# Reshaping a minibinder against Avd

The target was Avd, a bacterial diversity-generating retroelement protein: MNESPIYSRTYDFVAWLLPQAIKFPRAYRFTLAERVQRRALDFQETLVAAGLERGNWRAVRLREADTQLAQLRQTLRLCQELGLLTLRQYEHAAERLAEIGRLLGGWQKKLEATGSADGARRRVEQQSQELPRRLPEQEPPDEL

The starting design was a helical minibinder of 77 residues: QDVYDLSDEELEKLVDEHAKQALKGGLLKNFTEEEFKRLFRKLMKLSKKKEKNGGYTKEEDKEAKSVLDELESKLAQ

Co-folded model of the target and the binder:
């Protein structure tokens, strides 16, 4: 898929979230706030990596992203419970992550259908250890 | 005066106040108050050390991750 919205949705979400974490009180600034920032950026980086890989390796990256998304939701819930995010901020984040999660799930389903076909073709005769490299399809982020 | 130069009494007052805020979020349903205070004291000390030193040792990084993991795991239920 050429212009998957998952990249722009994730970029917008991260751009909104990171400034919130930077503003956390000092008691959390170098612990929980840094975890929030790291988990958000790691999720984004894993999506980029999924775009760069193909076949089974892409599927591995997408499963990793799914785990990271669940971890990010959990961390943000902790932030809300500690009063570091308001309920409205948490609900906004939850809505954005739910949309991103649906896009991720759709990508995984599309890859499974394609991966089954590609896997069958590739197994006919096979260099199973290495996949051809190709450049990722790049999608510029939208500005808000 | 540096915010992290609190006396032991001032530190405990801050810890007590923050534990009360955690009650509003329902956090203490999954922790005793003393368990939460223990974890929060660790986070405060770690945050102070990183701000002062510009980084964590390997041990401090492991401890910070462990404390955050414990907090998150109890909220997941």
């Amino acid at each position: 898929m050429n212009e998957s919205p998952i990249y722009s949705r994730t970029y917008d979400f991260v751009a909104w979230l990171l400034p919130q974490a930077i503003k956390f009180p000092r008691a959390y600034r170098f612990t929980l706030a840094e975890r929030v920032q790291r988990r958000a950026l790691d999720f984004q980086e894993t999506l980029v990596a999924a775009g760069l890989e193909r076949g089974n390796w892409r599927a591995v990256r997408l499963r990793e992203a799914d785990t990271q998304l669940a971890q990010l939701r959990q961390t943000l819930r902790l932030c809300q419970e500690l009063g570091l995010l308001t309920l409205r901020q948490y609900e906004h984040a939850a809505e954005r992550l739910a949309e991103i999660g649906r896009l991720l799930g759709g990508w995984q389903k599309k890859l499974e259908a394609t991966g089954s076909a590609d896997g069958a073709r590739r197994r006919v005769e096979q260099q199973s250890q290495e996949l051809p490299r190709r450049l990722p399809e790049q999608e510029p982020p939208d500005e808000l | 005066q540096d915010v992290y130069d609190l006396s032991d009494e001032e530190l405990e007052k801050l810890v007590d106040e923050h534990a009360k805020q955690a009650l509003k979020g329902g956090l203490l349903k999954n922790f005793t108050e003393e368990e939460f205070k223990r974890l929060f004291r660790k986070l405060m000390k770690l945050s102070k050390k990183k701000e002062k030193n510009g980084g964590y040792t390997k041990e401090e990084d492991k401890e910070a991750k462990s404390v955050l993991d414990e907090l998150e795991s109890k909220l997941a239920q």

The site lay mostly on two helical stretches of Avd. One offered Ala27, Tyr28, Phe30, Thr31 and Leu32, flanked by Arg26, Arg35 and Arg39. The other ran from Gln74 to Leu82, mixing leucines with polar and charged side chains. The binder covered the first largely with its third helix and bridged the two with its fourth.

Every structure here, and the effect of every sequence change, was computed rather than measured. Each mutant carried several swaps in the binder and was compared with the template, meaning the best design up to that point.

## Mutant 1

The variant with His18→Phe, Lys50→Phe, Glu51→Asp and Glu72→Phe was predicted to be a much weaker binder than the starting design. It could not be placed reliably on Avd, so only the old contacts offered clues. In helix 4, Glu72 had formed salt bridges with the target's Arg35 and Arg39 and a hydrogen bond with Thr75, none of which a phenyl ring can supply. The swaps also removed the groups that bonded with Avd's Tyr28 and Glu34, and shortened the acid paired with its Arg26.

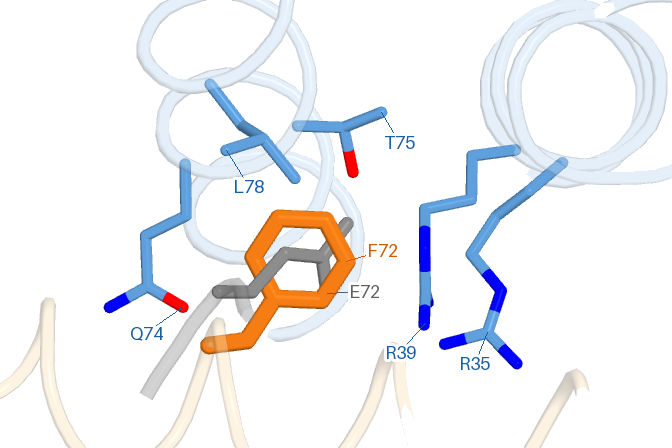
Glu72→Phe beside Avd's Arg35, Arg39, Gln74, Thr75 and Leu78, with the old side chain gray, the new one orange and target residues blue. Only one of the repeated predictions is pictured each time, with dashes for its possible hydrogen bonds; the discussion ignores those that don't recur across predictions.

## Mutant 2

After Val3→Met and Met44→Phe, the computed affinity was about the same. Near the binder's N-terminus, methionine settled against the target's Arg26, which valine had only grazed. In helix 3, phenylalanine rested on Avd's Ala27 just as methionine had. Neither swap was kept.

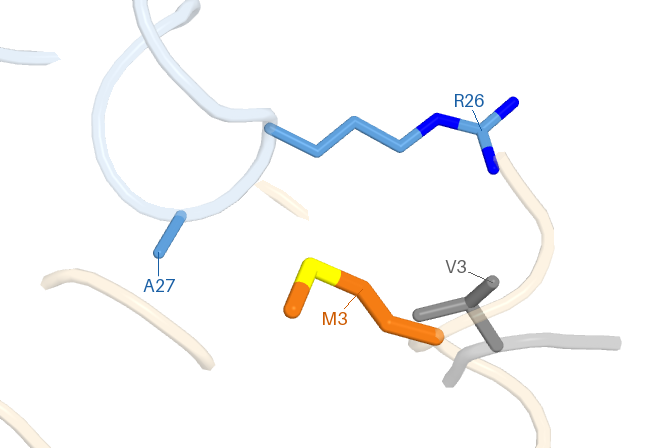
Val3→Met with the target's Arg26 and Ala27.

## Mutant 3

Asp2→Glu with Lys50→Tyr was predicted to enhance affinity. Aspartate had made no lasting contact, but the longer glutamate reached the target's Arg26 and formed a salt bridge. In helix 3, tyrosine gave up lysine's salt bridge with Avd's Glu34 and laid an aromatic ring against Phe30, which the binder's Tyr56 now also touched. Either swap might have outweighed the loss of two hydrogen bonds to the target's backbone elsewhere. This mutant became the template.

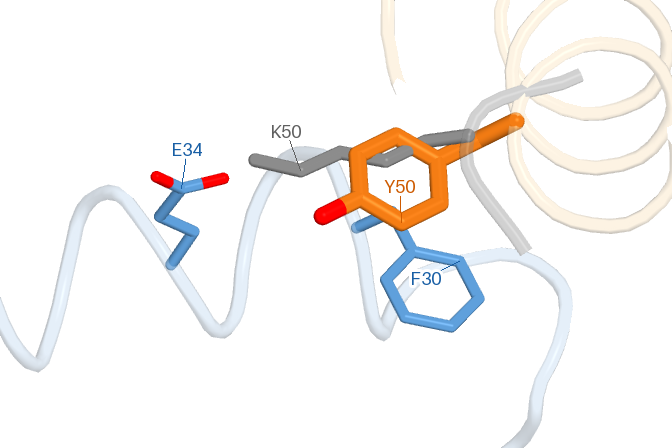
Lys50→Tyr near the target's Phe30 and Glu34.

## Mutant 4

Modeling suggested that with Phe40→Glu, Tyr56→Phe, Glu72→Gln and Leu75→Met, the binder lost much of its affinity. Gln72 still hydrogen-bonded with the target's Arg39 and Thr75, but a neutral amide could not preserve the two salt bridges. Glu40 gained a hydrogen bond to Avd's Tyr28 while placing a charge where a ring had covered both Tyr28 and Ala27. Phe56 dropped a bond to the target's backbone, and Met75 lost touch with its Glu81. The altered charges were plausible culprits, and the template stayed.

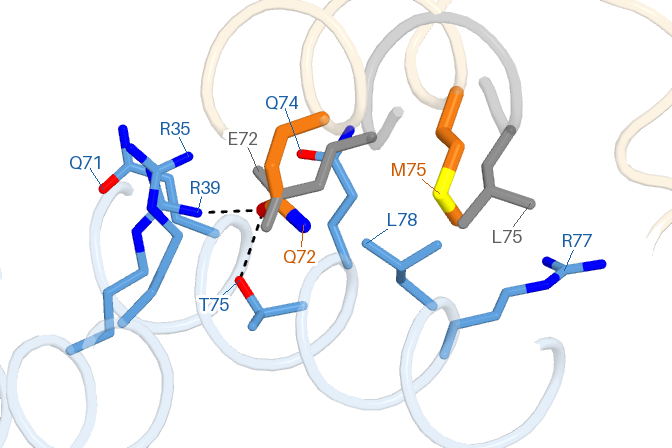
Glu72→Gln and Leu75→Met among Avd's Arg35, Arg39, Gln74, Thr75, Arg77 and Leu78.

## Mutant 5

Val3→Met, Gln21→Ile, Phe40→Met and Val67→Ile came next, and the predicted verdict was a gain. In helix 1, Ile21 put a hydrophobic side chain on the target's Leu82, where glutamine had found no steady partner. The binder's Leu27 joined it there. Met3 lay across Avd's Arg26 and Ala27, Met40 kept the contact with Tyr28 but not Ala27, and position 67 remained off the interface. Better burial of the target's Leu82 was a reasonable explanation, though untested on its own. All four swaps entered the template.

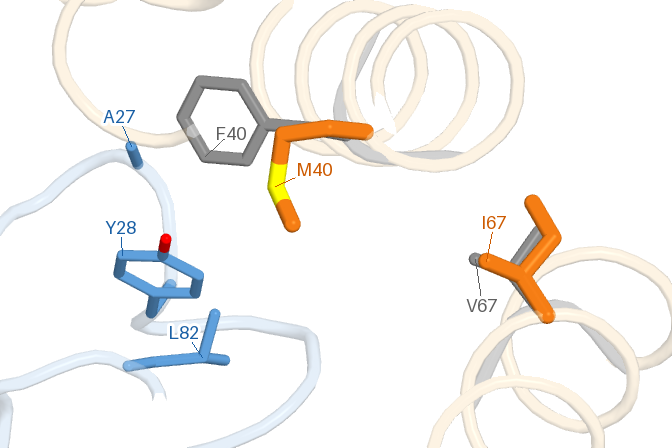
Phe40→Met and Val67→Ile, shown with the target's Ala27, Tyr28 and Leu82.

## Mutant 6

With Phe36→Tyr and Tyr56→Phe present, the binder's hold was expected to stay about level. Tyr36 sat against the target's Leu82 as phenylalanine had. In the loop after helix 3, Phe56 lacked the hydroxyl that had bonded to the backbone of Avd's Phe30, and its ring contacted Thr31 instead. That hydrogen bond therefore looked dispensable. The template was unchanged.

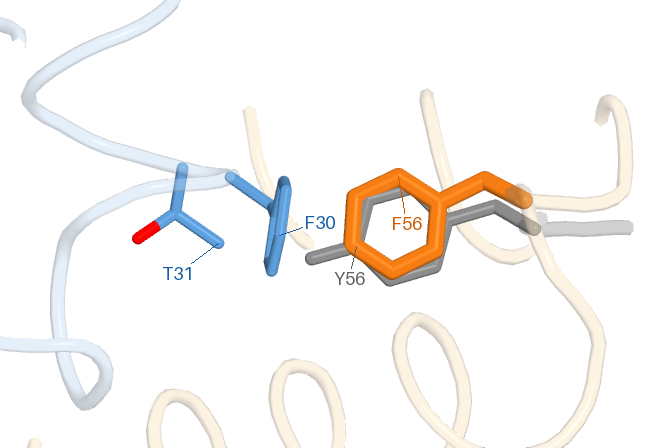
Tyr56→Phe next to the target's Phe30 and Thr31.

## Mutant 7

Set against the template, the Leu28→Met and Tyr56→Trp variant was modeled as a stronger binder. Tryptophan also surrendered the backbone hydrogen bond, but its larger ring covered both Phe30 and Thr31 of the target, whereas tyrosine and phenylalanine had each covered one. The binder's position 28 had no stable contact before or after. This made the wider ring the likelier contributor, although an indirect effect of Met28 remained possible. Both swaps were carried forward.

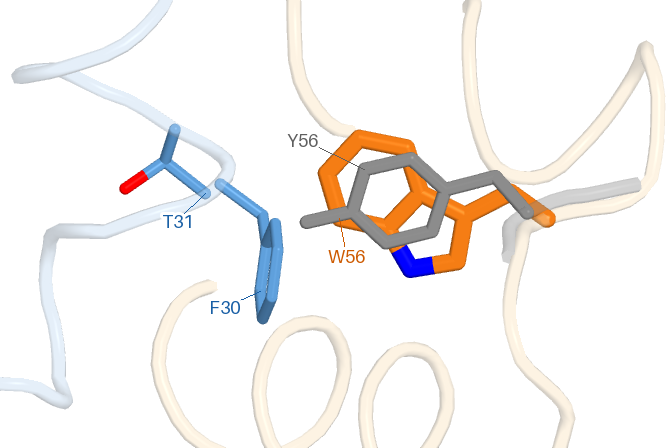
Tyr56→Trp alongside Avd's Phe30 and Thr31.

## Mutant 8

After Leu43→Glu and Leu75→Gln, the predicted affinity was lower. Both replacements found hydrogen bonds: Glu43, in helix 3, with the target's Thr31, and Gln75, in helix 4, with the backbone of its Gln74 and Leu78. However, Avd's Glu81 lost its contact with position 75 and its hydrogen bond with the backbone of the binder's Leu27. Polar groups must shed water to enter an interface, and the new bonds may not have repaid that cost. Both leucines stayed.

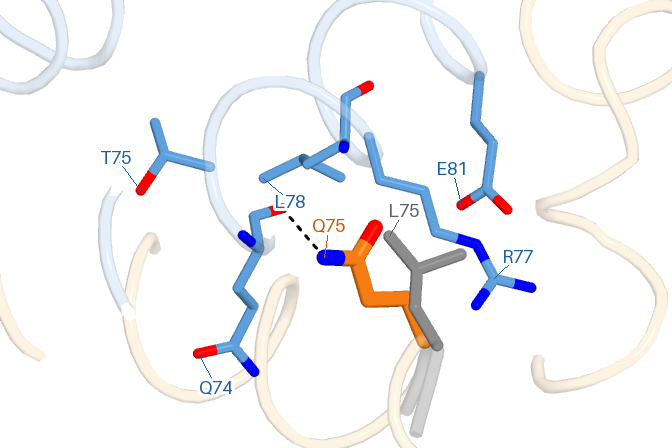
Leu75→Gln with the target's Gln74, Thr75, Arg77, Leu78 and Glu81.

## Mutant 9

Together, Gly25→Arg, Gly26→His, Leu27→Tyr and Leu43→Tyr were predicted to reduce affinity sharply. At the start of helix 2, the backbone of the binder's residues 26 and 27 had hydrogen-bonded with the target's Glu81, and both bonds disappeared. Glycine permits turns that other residues strain to make, so replacing two may have distorted this corner. Arg25 reached the backbone of Avd's Gln80, and Tyr43 added contact with its Tyr28 and a bond to Thr31, apparently without compensating. The mutant was dropped.

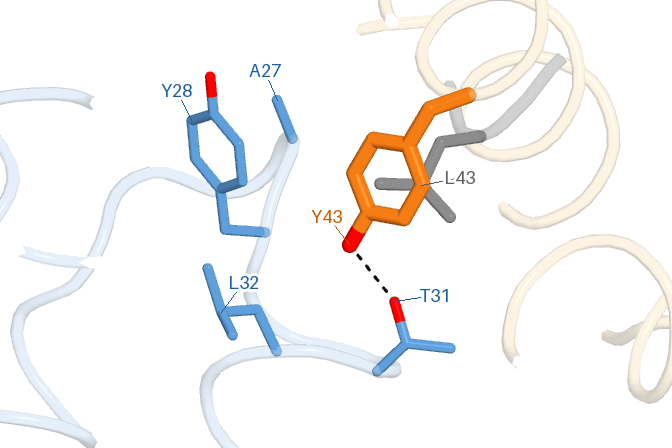
Leu43→Tyr beside the target's Ala27, Tyr28, Thr31 and Leu32.

## Mutant 10

Modeling indicated that upon His18→Trp, Ala22→Tyr, Met40→Leu and Leu68→Tyr, the binder lost a great deal of affinity. Trp18 lacked histidine's hydrogen bond to the target's Tyr28, though Tyr22 supplied another, and Leu40 scarcely reached that ring. Tyr68 kept leucine's contacts with Avd's Thr31, Leu32 and Arg35 and added more. Meanwhile, the binder's Ile21 and Phe36 came away from the target's Leu82. Three enlarged side chains may have crowded out the existing fit, and none of the swaps was retained.

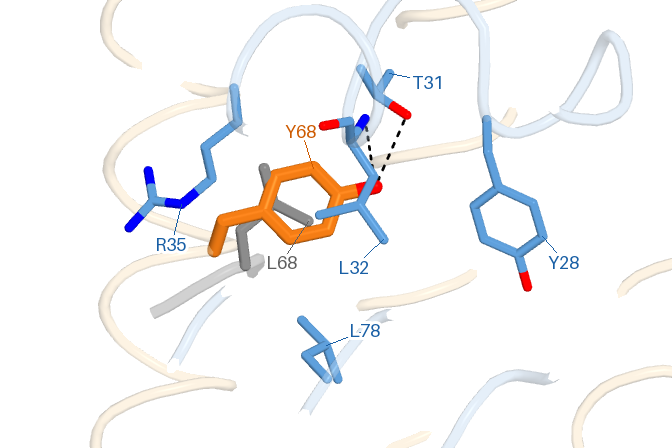
Leu68→Tyr among Avd's Tyr28, Thr31, Leu32, Arg35 and Leu78.

## Mutant 11

For His18→Gln with Met44→Phe, the computed verdict was a gain. From helix 1, glutamine preserved histidine's hydrogen bond to the target's Tyr28, added one to the backbone of Leu82 and leaned on that leucine. Its amide, able both to donate and to accept, suited a position between the two stretches of the site. Phe44 now touched Avd's Tyr28 as well as Ala27. That swap had brought no evident benefit in mutant 2, but its surroundings had since changed, so the credit could not be divided. The pair joined the template.

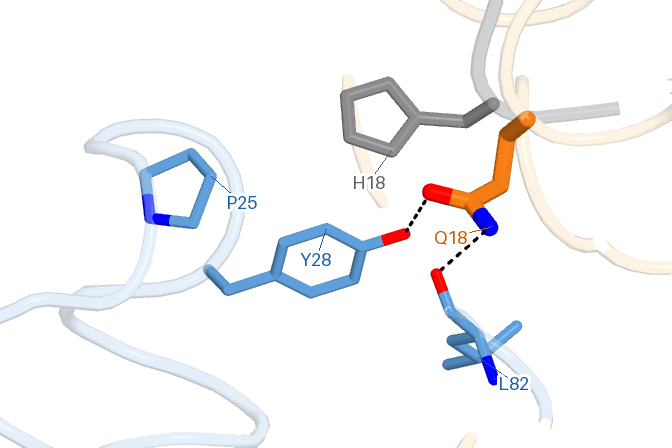
His18→Gln with the target's Pro25, Tyr28 and Leu82.

## Mutant 12

With Phe36→Tyr, Leu43→Ile, Tyr50→Ala and Leu68→Ile in place, the binder's grip was expected to loosen greatly. All four positions kept their target partners, so the contacts explained little. Alanine offers Avd's Phe30 far less surface than tyrosine, and isoleucine, which branches close to the backbone, may have fitted poorly around Thr31. Small losses also appeared at the target's Arg26, Glu81 and Leu82. The template stood.

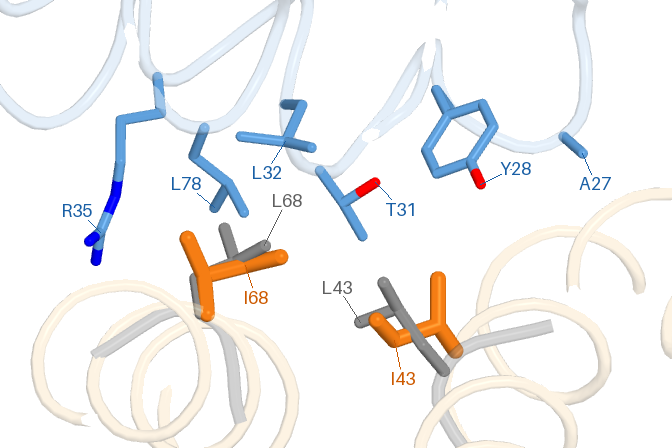
Leu68→Ile and Leu43→Ile near the target's Ala27, Tyr28, Thr31, Leu32, Arg35 and Leu78.

## Mutant 13

The variant carrying Gln18→Met, Leu68→Phe, Asp69→Asn and Glu72→Asn was predicted to bind far more weakly than the template. Neutralizing the two acids in helix 4 erased the binder's salt bridges to the target's Arg35 and Arg39. Asn69 had no regular partner, and the short Asn72 touched only Avd's Gln74. Met18 forfeited both of glutamine's hydrogen bonds, while Phe68 kept leucine's neighbors. The missing polar interactions probably drove the loss, and the swaps were discarded.

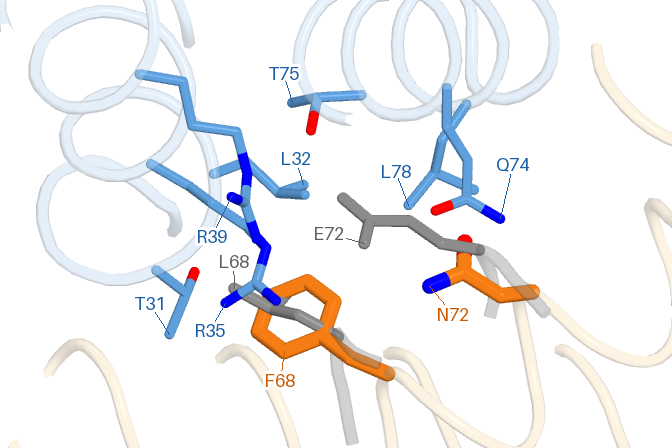
Glu72→Asn and Leu68→Phe with Avd's Thr31, Leu32, Arg35, Arg39, Gln74, Thr75 and Leu78.

## Mutant 14

After Gln18→Leu and Glu51→Leu, the modeled affinity was much lower. Leu18 could not hydrogen-bond through its side chain and only brushed the target's Tyr28 and Leu82. In helix 3, Leu51 traded a salt bridge with Avd's Arg26 for contact with Phe30. The bond from the binder's Leu27 to the target's Glu81 vanished too. At least one of the two positions seemed to need its polar group, and the template kept both.

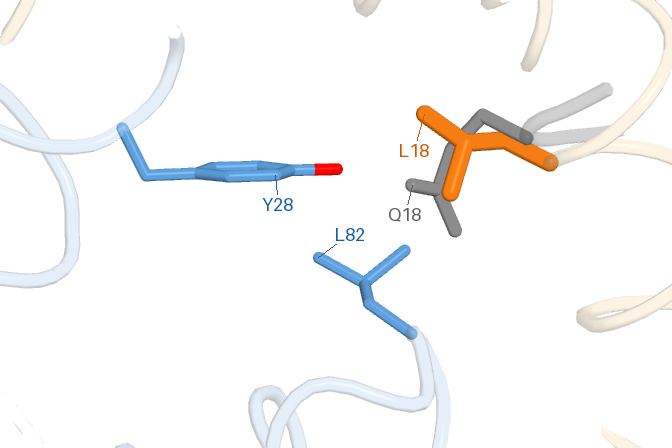
Gln18→Leu beside the target's Tyr28 and Leu82.

## Mutant 15

Compared with the template, Glu2→Asp with Leu68→Arg was predicted to reduce affinity. Asp2 kept the salt bridge to the target's Arg26 but no longer lay against it. Arg68 retained leucine's contacts and bonded to the backbone of Avd's Thr31, yet it brought a positive charge close to Arg35. That repulsion may have hurt, as may the binder's Trp56 slipping off the target's Phe30. Neither swap was adopted.

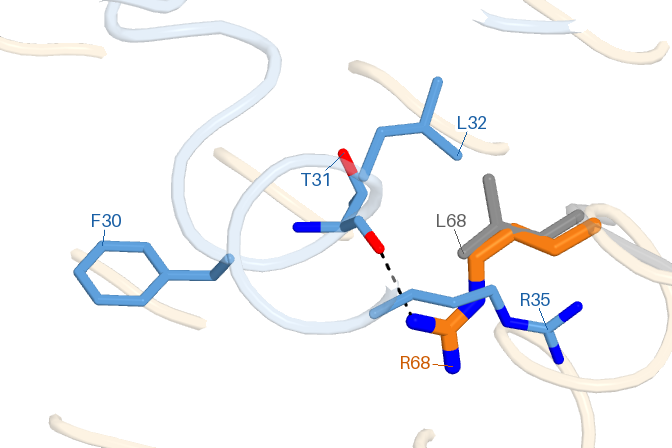
Leu68→Arg near the target's Phe30, Thr31, Leu32 and Arg35.

## Mutant 16

Modeling suggested that with Glu2→Arg, Ile21→Val, Lys65→Tyr and Ser73→Asn, the binder roughly retained its affinity. The smaller Val21 still rested on the target's Leu82, and positions 65 and 73 made glancing contact at most. Arg2 gave up the salt bridge with Avd's Arg26 at no apparent net cost, hinting that this pairing mattered little by now. The template remained as it was.

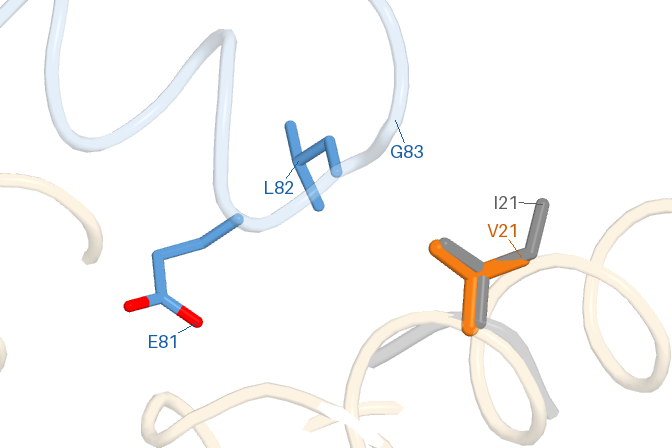
Ile21→Val with the target's Glu81, Leu82 and Gly83.

## The final design

Mutant 11 was the best overall, with a confidently modeled interface and a predicted affinity far above that of the start. It carried Asp2→Glu, Val3→Met, His18→Gln, Gln21→Ile, Leu28→Met, Phe40→Met, Met44→Phe, Lys50→Tyr, Tyr56→Trp and Val67→Ile.

Its sequence was: QEMYDLSDEELEKLVDEQAKIALKGGLMKNFTEEEFKRLMRKLFKLSKKYEKNGGWTKEEDKEAKSILDELESKLAQ

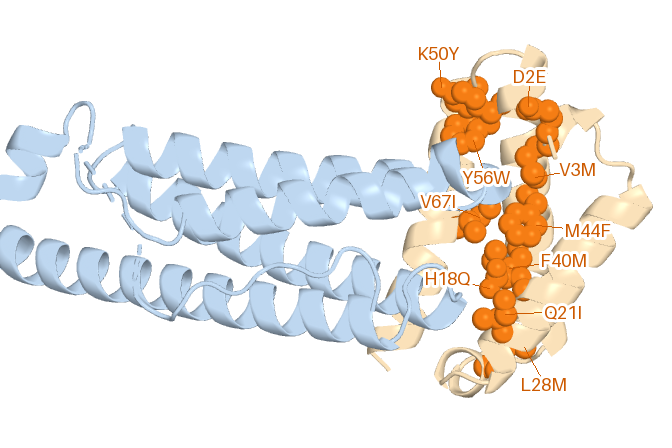
The final complex, with Avd pale blue, the binder pale orange and side chains that differ from the start as orange spheres.

## What Avd wants from a binder

Because swaps always came in groups, the preferences at individual positions are inferences. The predictions favored acids facing the target's arginines: Glu72 against Arg35 and Arg39, supported by Asp69, and Glu51 against Arg26. They also favored a hydrogen-bonding residue at binder position 18, with glutamine linking Avd's Tyr28 and Leu82.

Around these polar anchors, the preferred design had broad aromatics, Tyr50 and Trp56, on the target's Phe30, and Met40 and Phe44 on its Tyr28. Hydrophobic residues at binder positions 21 and 36 covered Avd's Leu82. Leucines remained the choice at positions 43, 68 and 75, as did a glycine-rich turn presenting backbone to the target's Glu81.

The predictions argued against neutralizing the binder's Glu72, making position 18 hydrophobic, enlarging the turn's glycines or placing a positive charge beside Avd's Arg35. They also discouraged trading those leucines for polar or bulky side chains, even when the replacement added a hydrogen bond.